# A nanobody against an archaeal ArnR1-like winged helix-turn-helix protein

The nanobody covered a patch of helix, strand and loop on its target, an archaeal ArnR1-like winged helix-turn-helix domain-containing protein. This surface combined hydrophobic phenylalanine, valine and leucine side chains with acidic and basic neighbors.

Target sequence: MTNFAEKYLKDTLKAIYSFGSNLITVRRIRTYLRIKGSDRSKISLISRSLKLLERDGFLKRNGSRNPMSYKIVFLKEELTIPEIVFCIMKEKKISR

Starting nanobody: QVQLVESGGGLVQAGGSLRLSCAASGSSIKSHVMGWYRQAPGKQRELVAAIFLYGGTLYADSVKGRFTISRDNAKNTVYLQMNSLKPGDTAVYYCNLLDSDSSDIESYWGQGTQVTVSS

All structures were predicted and all effects came from comparing the modelled interfaces, so nothing was measured. Residues are numbered sequentially along each chain, not by an antibody scheme.

At the start, binder Val33, Leu47, Ala50, Phe52 and Leu98 gathered around target Phe74. CDR2 lay against target Arg55, Asp56 and Cys87, while CDR3 reached Lys60, Lys71 and Val73. Framework Lys64 formed a salt bridge with target Glu83. Each variant was made from, and compared with, the working design, meaning the best one so far.

## 1. Leu53→Ile and Gly55→Met

In CDR2, Leu53 rested against target Asp56 and shared a backbone hydrogen bond with it, while Gly55 grazed target Ile94. The variant ranked lower. It could not be placed reliably on the target, leaving the responsible change unclear.

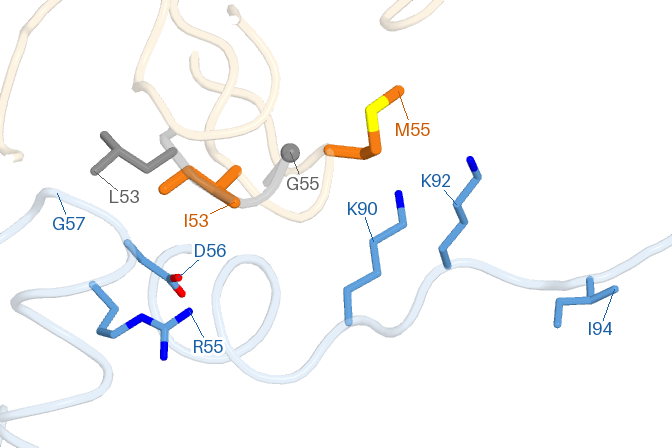
Leu53→Ile and Gly55→Met, with old side chains in gray, new ones in orange and target residues, including Asp56 and Ile94, in blue. Here and below, any dashes link polar atoms that lie close in one sampled model; some don't hold up in repeat predictions, and the text doesn't count them.

## 2. Gly56→Pro

Gly56 in CDR2 made only glancing contact with target Cys87. Proline was predicted to diminish binding greatly, and no dependable binding geometry emerged. The loop may need a backbone shape or close fit that glycine allows.

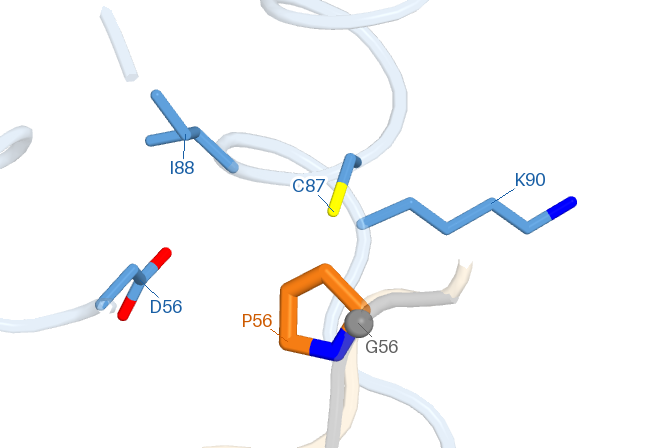
Gly56→Pro, overlaid on the earlier pose near target Asp56 and Cys87.

## 3. Gly56→Asn and Leu98→Met

Binder Gly56 bordered target Cys87, and Leu98 in CDR3 lay against target Val73 and Phe74. The predicted effect was strongly negative, with the complex left uncertain. Losing glycine was again a plausible cause, although methionine may have contributed.

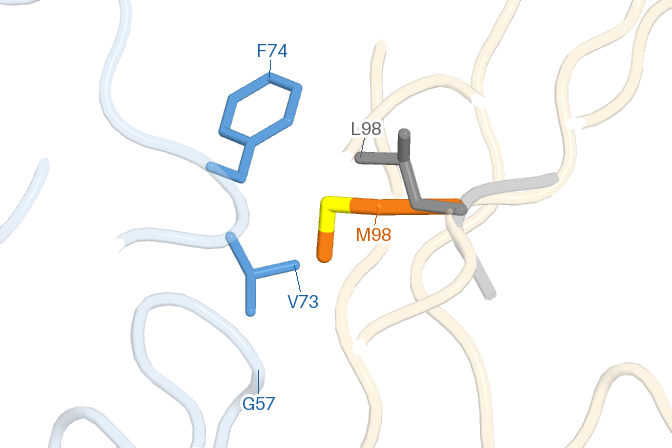
Leu98→Met, overlaid on the earlier pose beside target Val73 and Phe74.

## 4. Ala50→Arg and Ser102→Thr

Ala50 in CDR2 touched target Phe74, and Ser102 in CDR3 made a backbone hydrogen bond to target Lys71. This pair ranked far lower and gave no trustworthy placement. A long, charged arginine could have crowded the hydrophobic cluster, but it was not tested alone.

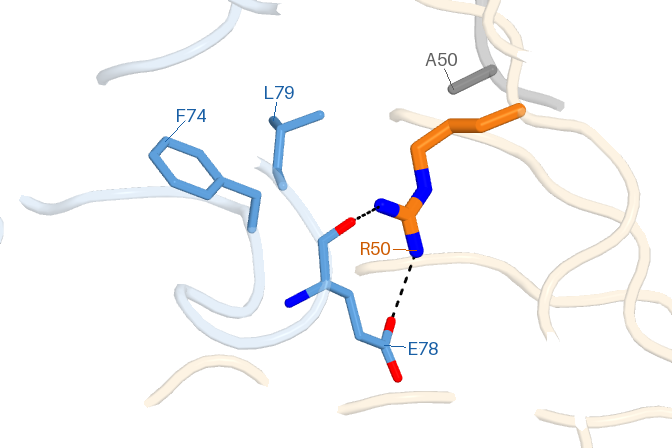
Ala50→Arg with target Phe74, Glu78 and Leu79.

## 5. Leu98→Val and Asp101→Tyr

Within CDR3, Leu98 contacted target Val73 and Phe74, and Asp101 formed a salt bridge with target Lys60. The predicted effect was about neutral, so neither change was kept. Valine still met Phe74, and tyrosine leaned against Lys60. The salt bridge appeared dispensable, or the new packing offset its loss.

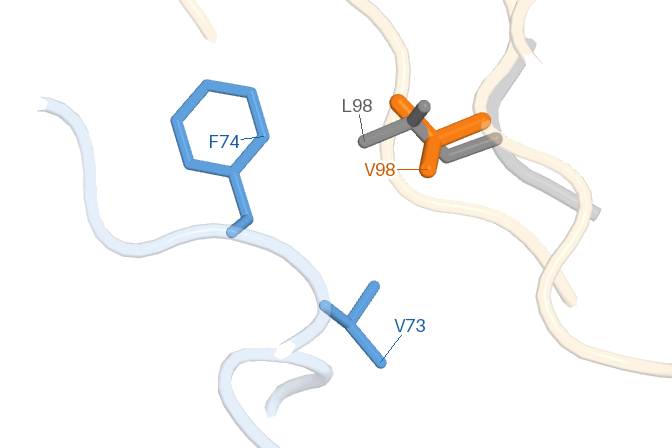
Leu98→Val next to target Val73 and Phe74.

## 6. Gly55→Gln

Binder Gly55 lightly brushed target Ile94. With glutamine, the modelled interaction stayed much the same. The new side chain scarcely reached target Glu91, suggesting that this position had room but little to grip.

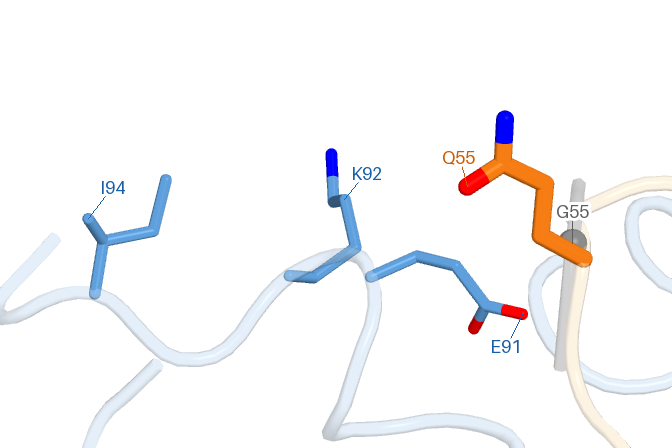
Gly55→Gln near target Glu91, Lys92 and Ile94.

## 7. Leu53→Asn and Gly56→Ala

Binder Leu53 held target Asp56 through packing and a backbone hydrogen bond, and Gly56 skimmed target Cys87. Together the changes were computed to be highly unfavorable. No reliable contacts could be read, but lost leucine packing, a stiffer loop or both could have been responsible.

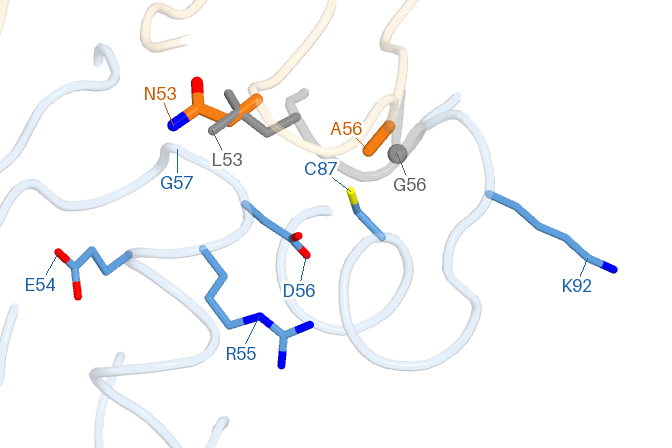
Leu53→Asn and Gly56→Ala with target Asp56, Gly57 and Cys87.

## 8. Leu53→Ser and Thr57→Val

In CDR2, Leu53 sat against target Asp56, while Thr57 only just reached target Cys87. The modelled interaction got much weaker, and the nanobody's position became uncertain. Small, polar serine may have been a poor substitute for leucine, though valine's share was unknown.

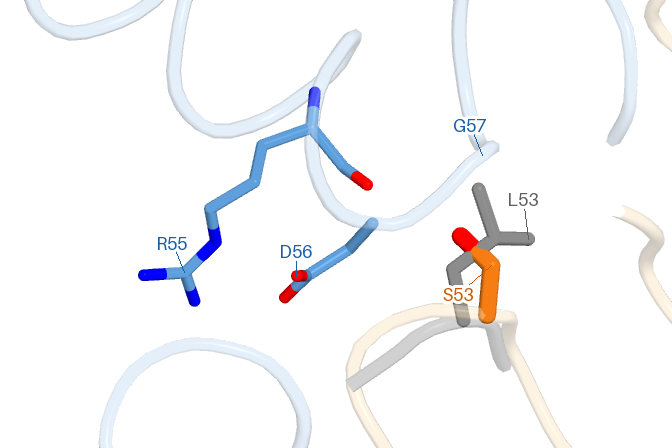
Leu53→Ser, superimposed on the earlier pose by target Arg55, Asp56 and Gly57.

## 9. Leu53→Ser and Thr57→Leu

The same binder residues, facing target Asp56 and Cys87, were changed with leucine now at position 57. The variant ranked far lower, again without a dependable pose. The shared serine was a natural suspect, but both variants also removed threonine's hydroxyl group.

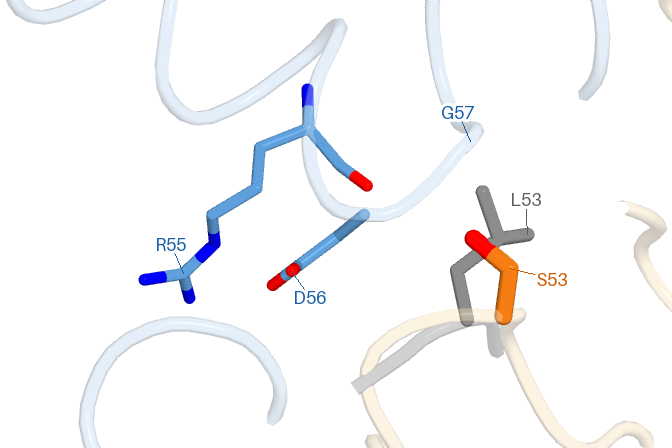
Leu53→Ser on the earlier pose, with target Arg55, Asp56 and Gly57.

## 10. Tyr54→Arg and Gly56→Met

Tyr54 in CDR2 rested on target Arg55, and binder Gly56 lay at the edge of target Cys87. The pair was predicted to diminish binding sharply. The complex was too uncertain to interpret, but the result matched the other variants that replaced Gly56.

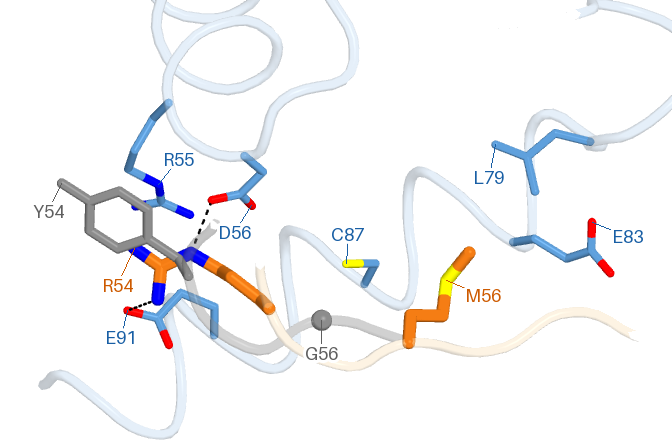
Tyr54→Arg and Gly56→Met among target Arg55, Asp56, Cys87 and Glu91.

## 11. Tyr54→Arg and Leu98→Val

In the still unchanged starting design, Tyr54 touched target Arg55, and Leu98 touched target Val73 and Phe74. The predicted effect was positive, and both changes entered the working design.

Arg54 lay against target Arg55 and Asp56, while Val98 only grazed leucine's former partners. Reaching acidic Asp56 may have outweighed the like charge of Arg55. Valine's presence in neutral variant 5 also pointed toward arginine, though neither change was isolated.

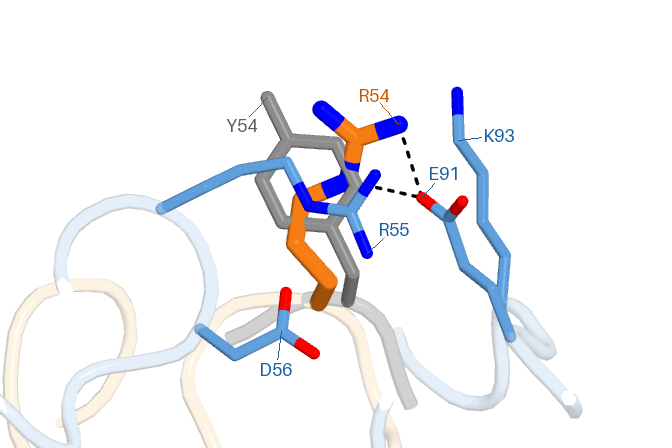
Tyr54→Arg beside target Arg55, Asp56 and Glu91.

## 12. Asp101→Ser

Binder Asp101 now had only marginal contact with target Lys60. The variant ranked about level and was not kept. Serine found no consistent partner, and binder Ser102 lost its backbone hydrogen bond to target Lys71, apparently at little cost.

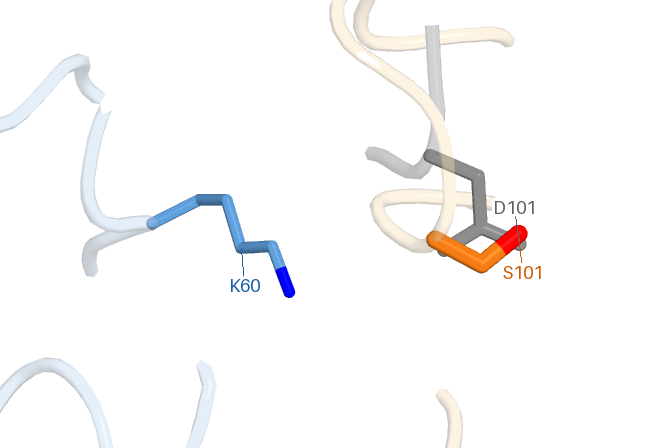
Asp101→Ser near target Lys60.

## 13. Asp101→Ser and Ser103→Gly

In CDR3, Asp101 brushed target Lys60, and Ser103 made a backbone hydrogen bond to target Lys71. The combination was computed to be unfavorable. Both new residues preserved those contacts. Binder Ser100 gained a backbone hydrogen bond to Lys60, while Ser102 lost its bond to Lys71. This exchange did not clearly explain the decline.

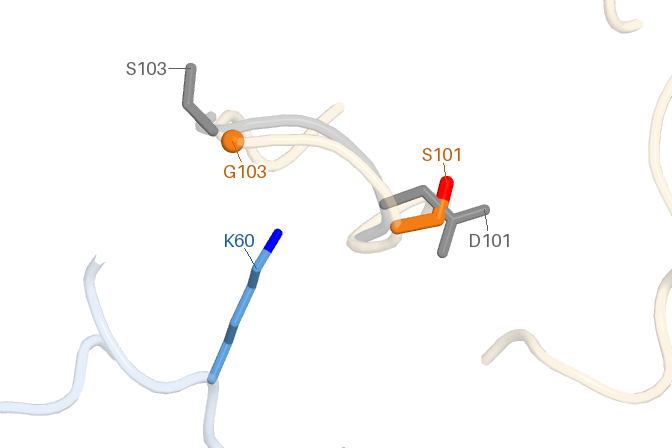
Asp101→Ser and Ser103→Gly near target Lys60, with the old binder overlaid on the new pose.

## 14. Leu58→Phe

Leu58 in CDR2 nestled against target Phe58, Leu79, Glu83 and Cys87. The change was predicted to boost binding and was carried forward. The ring contacted target Glu78, Leu79 and Glu83, and binder Val98 settled onto target Phe74. A broader hydrophobic side chain probably covered the surface around Leu79 better.

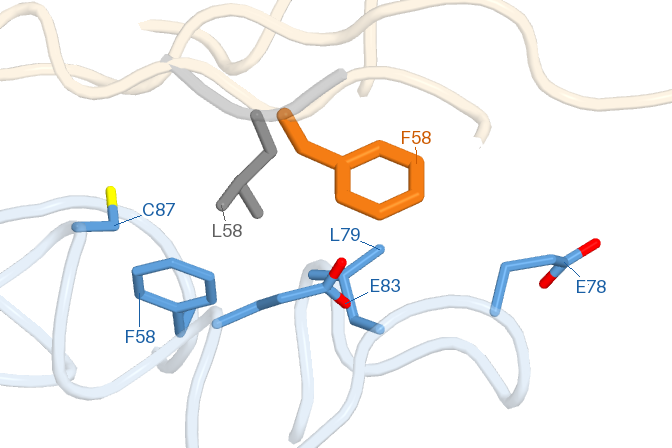
Binder Leu58→Phe with target Phe58, Glu78, Leu79, Glu83 and Cys87.

## 15. Phe52→Met and Asp101→Ser

Phe52 in CDR2 contacted target Phe58, Phe74 and Cys87, while binder Asp101 hardly reached target Lys60. The modelled interaction got stronger, and both changes joined the working design.

Met52 kept both target phenylalanines and traded Cys87 for Asp56 and Gly57, whereas Ser101 had no lasting contact. Binder Arg54 gained a salt bridge with target Asp56, and Val98 lost its packing against target Phe74. Since Asp101→Ser alone had been neutral earlier, a better fit by flexible methionine was the likelier explanation.

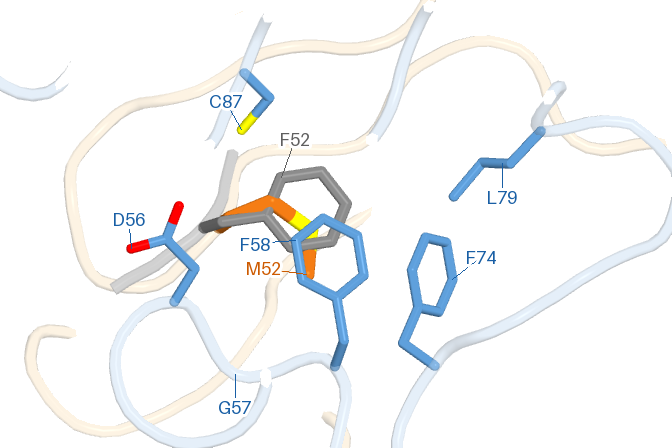
Phe52→Met among target Asp56, Gly57, Phe58 and Phe74.

## 16. Ser103→Gly and Glu106→Asp

In CDR3, Ser103 had a backbone hydrogen bond to target Lys71, and Glu106 had no regular target partner. Predicted binding was essentially unchanged, and the working design stood. Glycine kept the bond, consistent with its needing no side chain, although the salt bridge from binder Arg54 to target Asp56 disappeared.

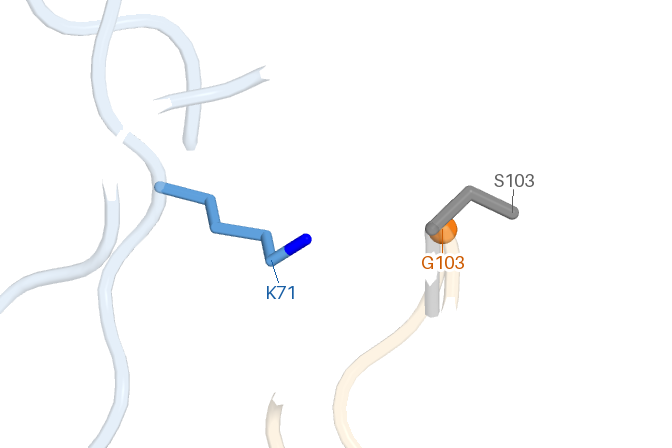
Ser103→Gly beside target Lys71.

## 17. Leu53→Phe and Ile105→Leu

Binder Leu53 lay against target Asp56 and Gly57, with its backbone bonded to Asp56, and Ile105 in CDR3 covered target Lys71 and Val73. The variant ranked far lower.

Both replacements kept those contacts, but the nanobody shifted. Binder Val98 and Ser100 lost their packing against target Val73 and Lys60, respectively, and Ser102 lost its bond to target Lys71. Altered side-chain shape at either position may have displaced CDR3.

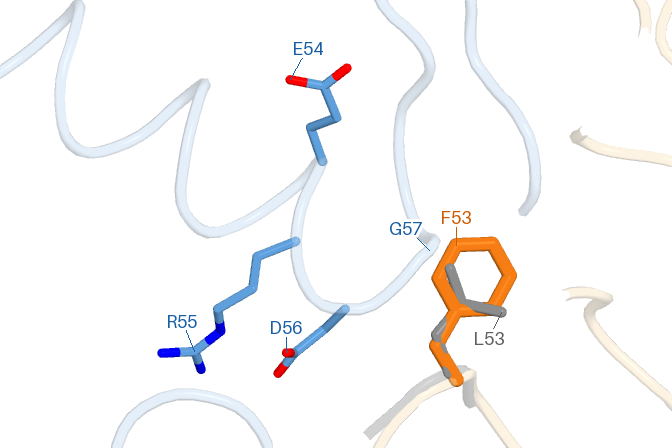
Leu53→Phe with target Arg55, Asp56 and Gly57.

## 18. Ser103→Asp and Glu106→Tyr

Binder Ser103 was hydrogen-bonded to target Lys71, while Glu106 lacked a stable contact. The computed effect was roughly neutral, and neither change was adopted. Aspartate retained the backbone bond without adding a salt bridge, and tyrosine found no partner, so neither side chain seemed to add much.

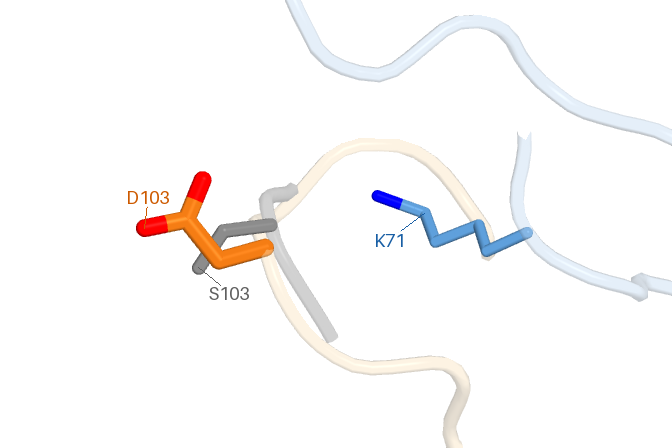
Ser103→Asp beside target Lys71.

## The final design and what the target favors

The best design came from variant 15 and carried Phe52→Met, Tyr54→Arg, Leu58→Phe, Leu98→Val and Asp101→Ser. It ranked far higher than the start, with a confidently predicted interface.

Final nanobody: QVQLVESGGGLVQAGGSLRLSCAASGSSIKSHVMGWYRQAPGKQRELVAAIMLRGGTFYADSVKGRFTISRDNAKNTVYLQMNSLKPGDTAVYYCNLVDSSSSDIESYWGQGTQVTVSS

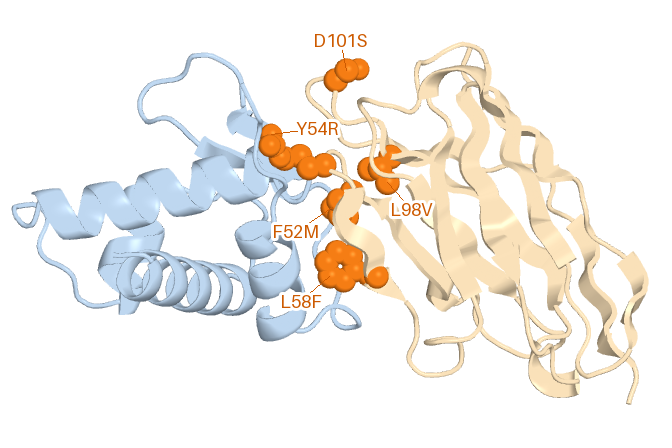
The final complex, with the target pale blue, the binder pale orange and side chains that differ from the start as orange spheres.

The predictions favored hydrophobic cover for target Phe74 from binder Val33, Leu47, a small Ala50 and a flexible Met52. They also favored an aromatic ring at binder position 58, which finally contacted target Phe58, Leu79, Glu83, Ile84 and Cys87. Positive side chains complemented the nearby acids, with binder Arg54 pairing with target Asp56 and Glu91, and Lys64 with target Glu83.

Backbone hydrogen bonds tied binder Leu53 to target Asp56, and Ser102 and Ser103 to target Lys71, while binder Val98, Ser100 and Ile105 covered target Val73. Binder positions 55, 101, 103 and 106 accepted some substitutions without a clear gain of their own.

The predictions argued most consistently against replacing binder Gly56 or Leu53, since every such variant ranked lower, although only Gly56→Pro was tested alone. Arginine at binder position 50, hydrophobic replacements for Thr57 and leucine at 105 also warranted caution, each having appeared only in strongly unfavorable pairs.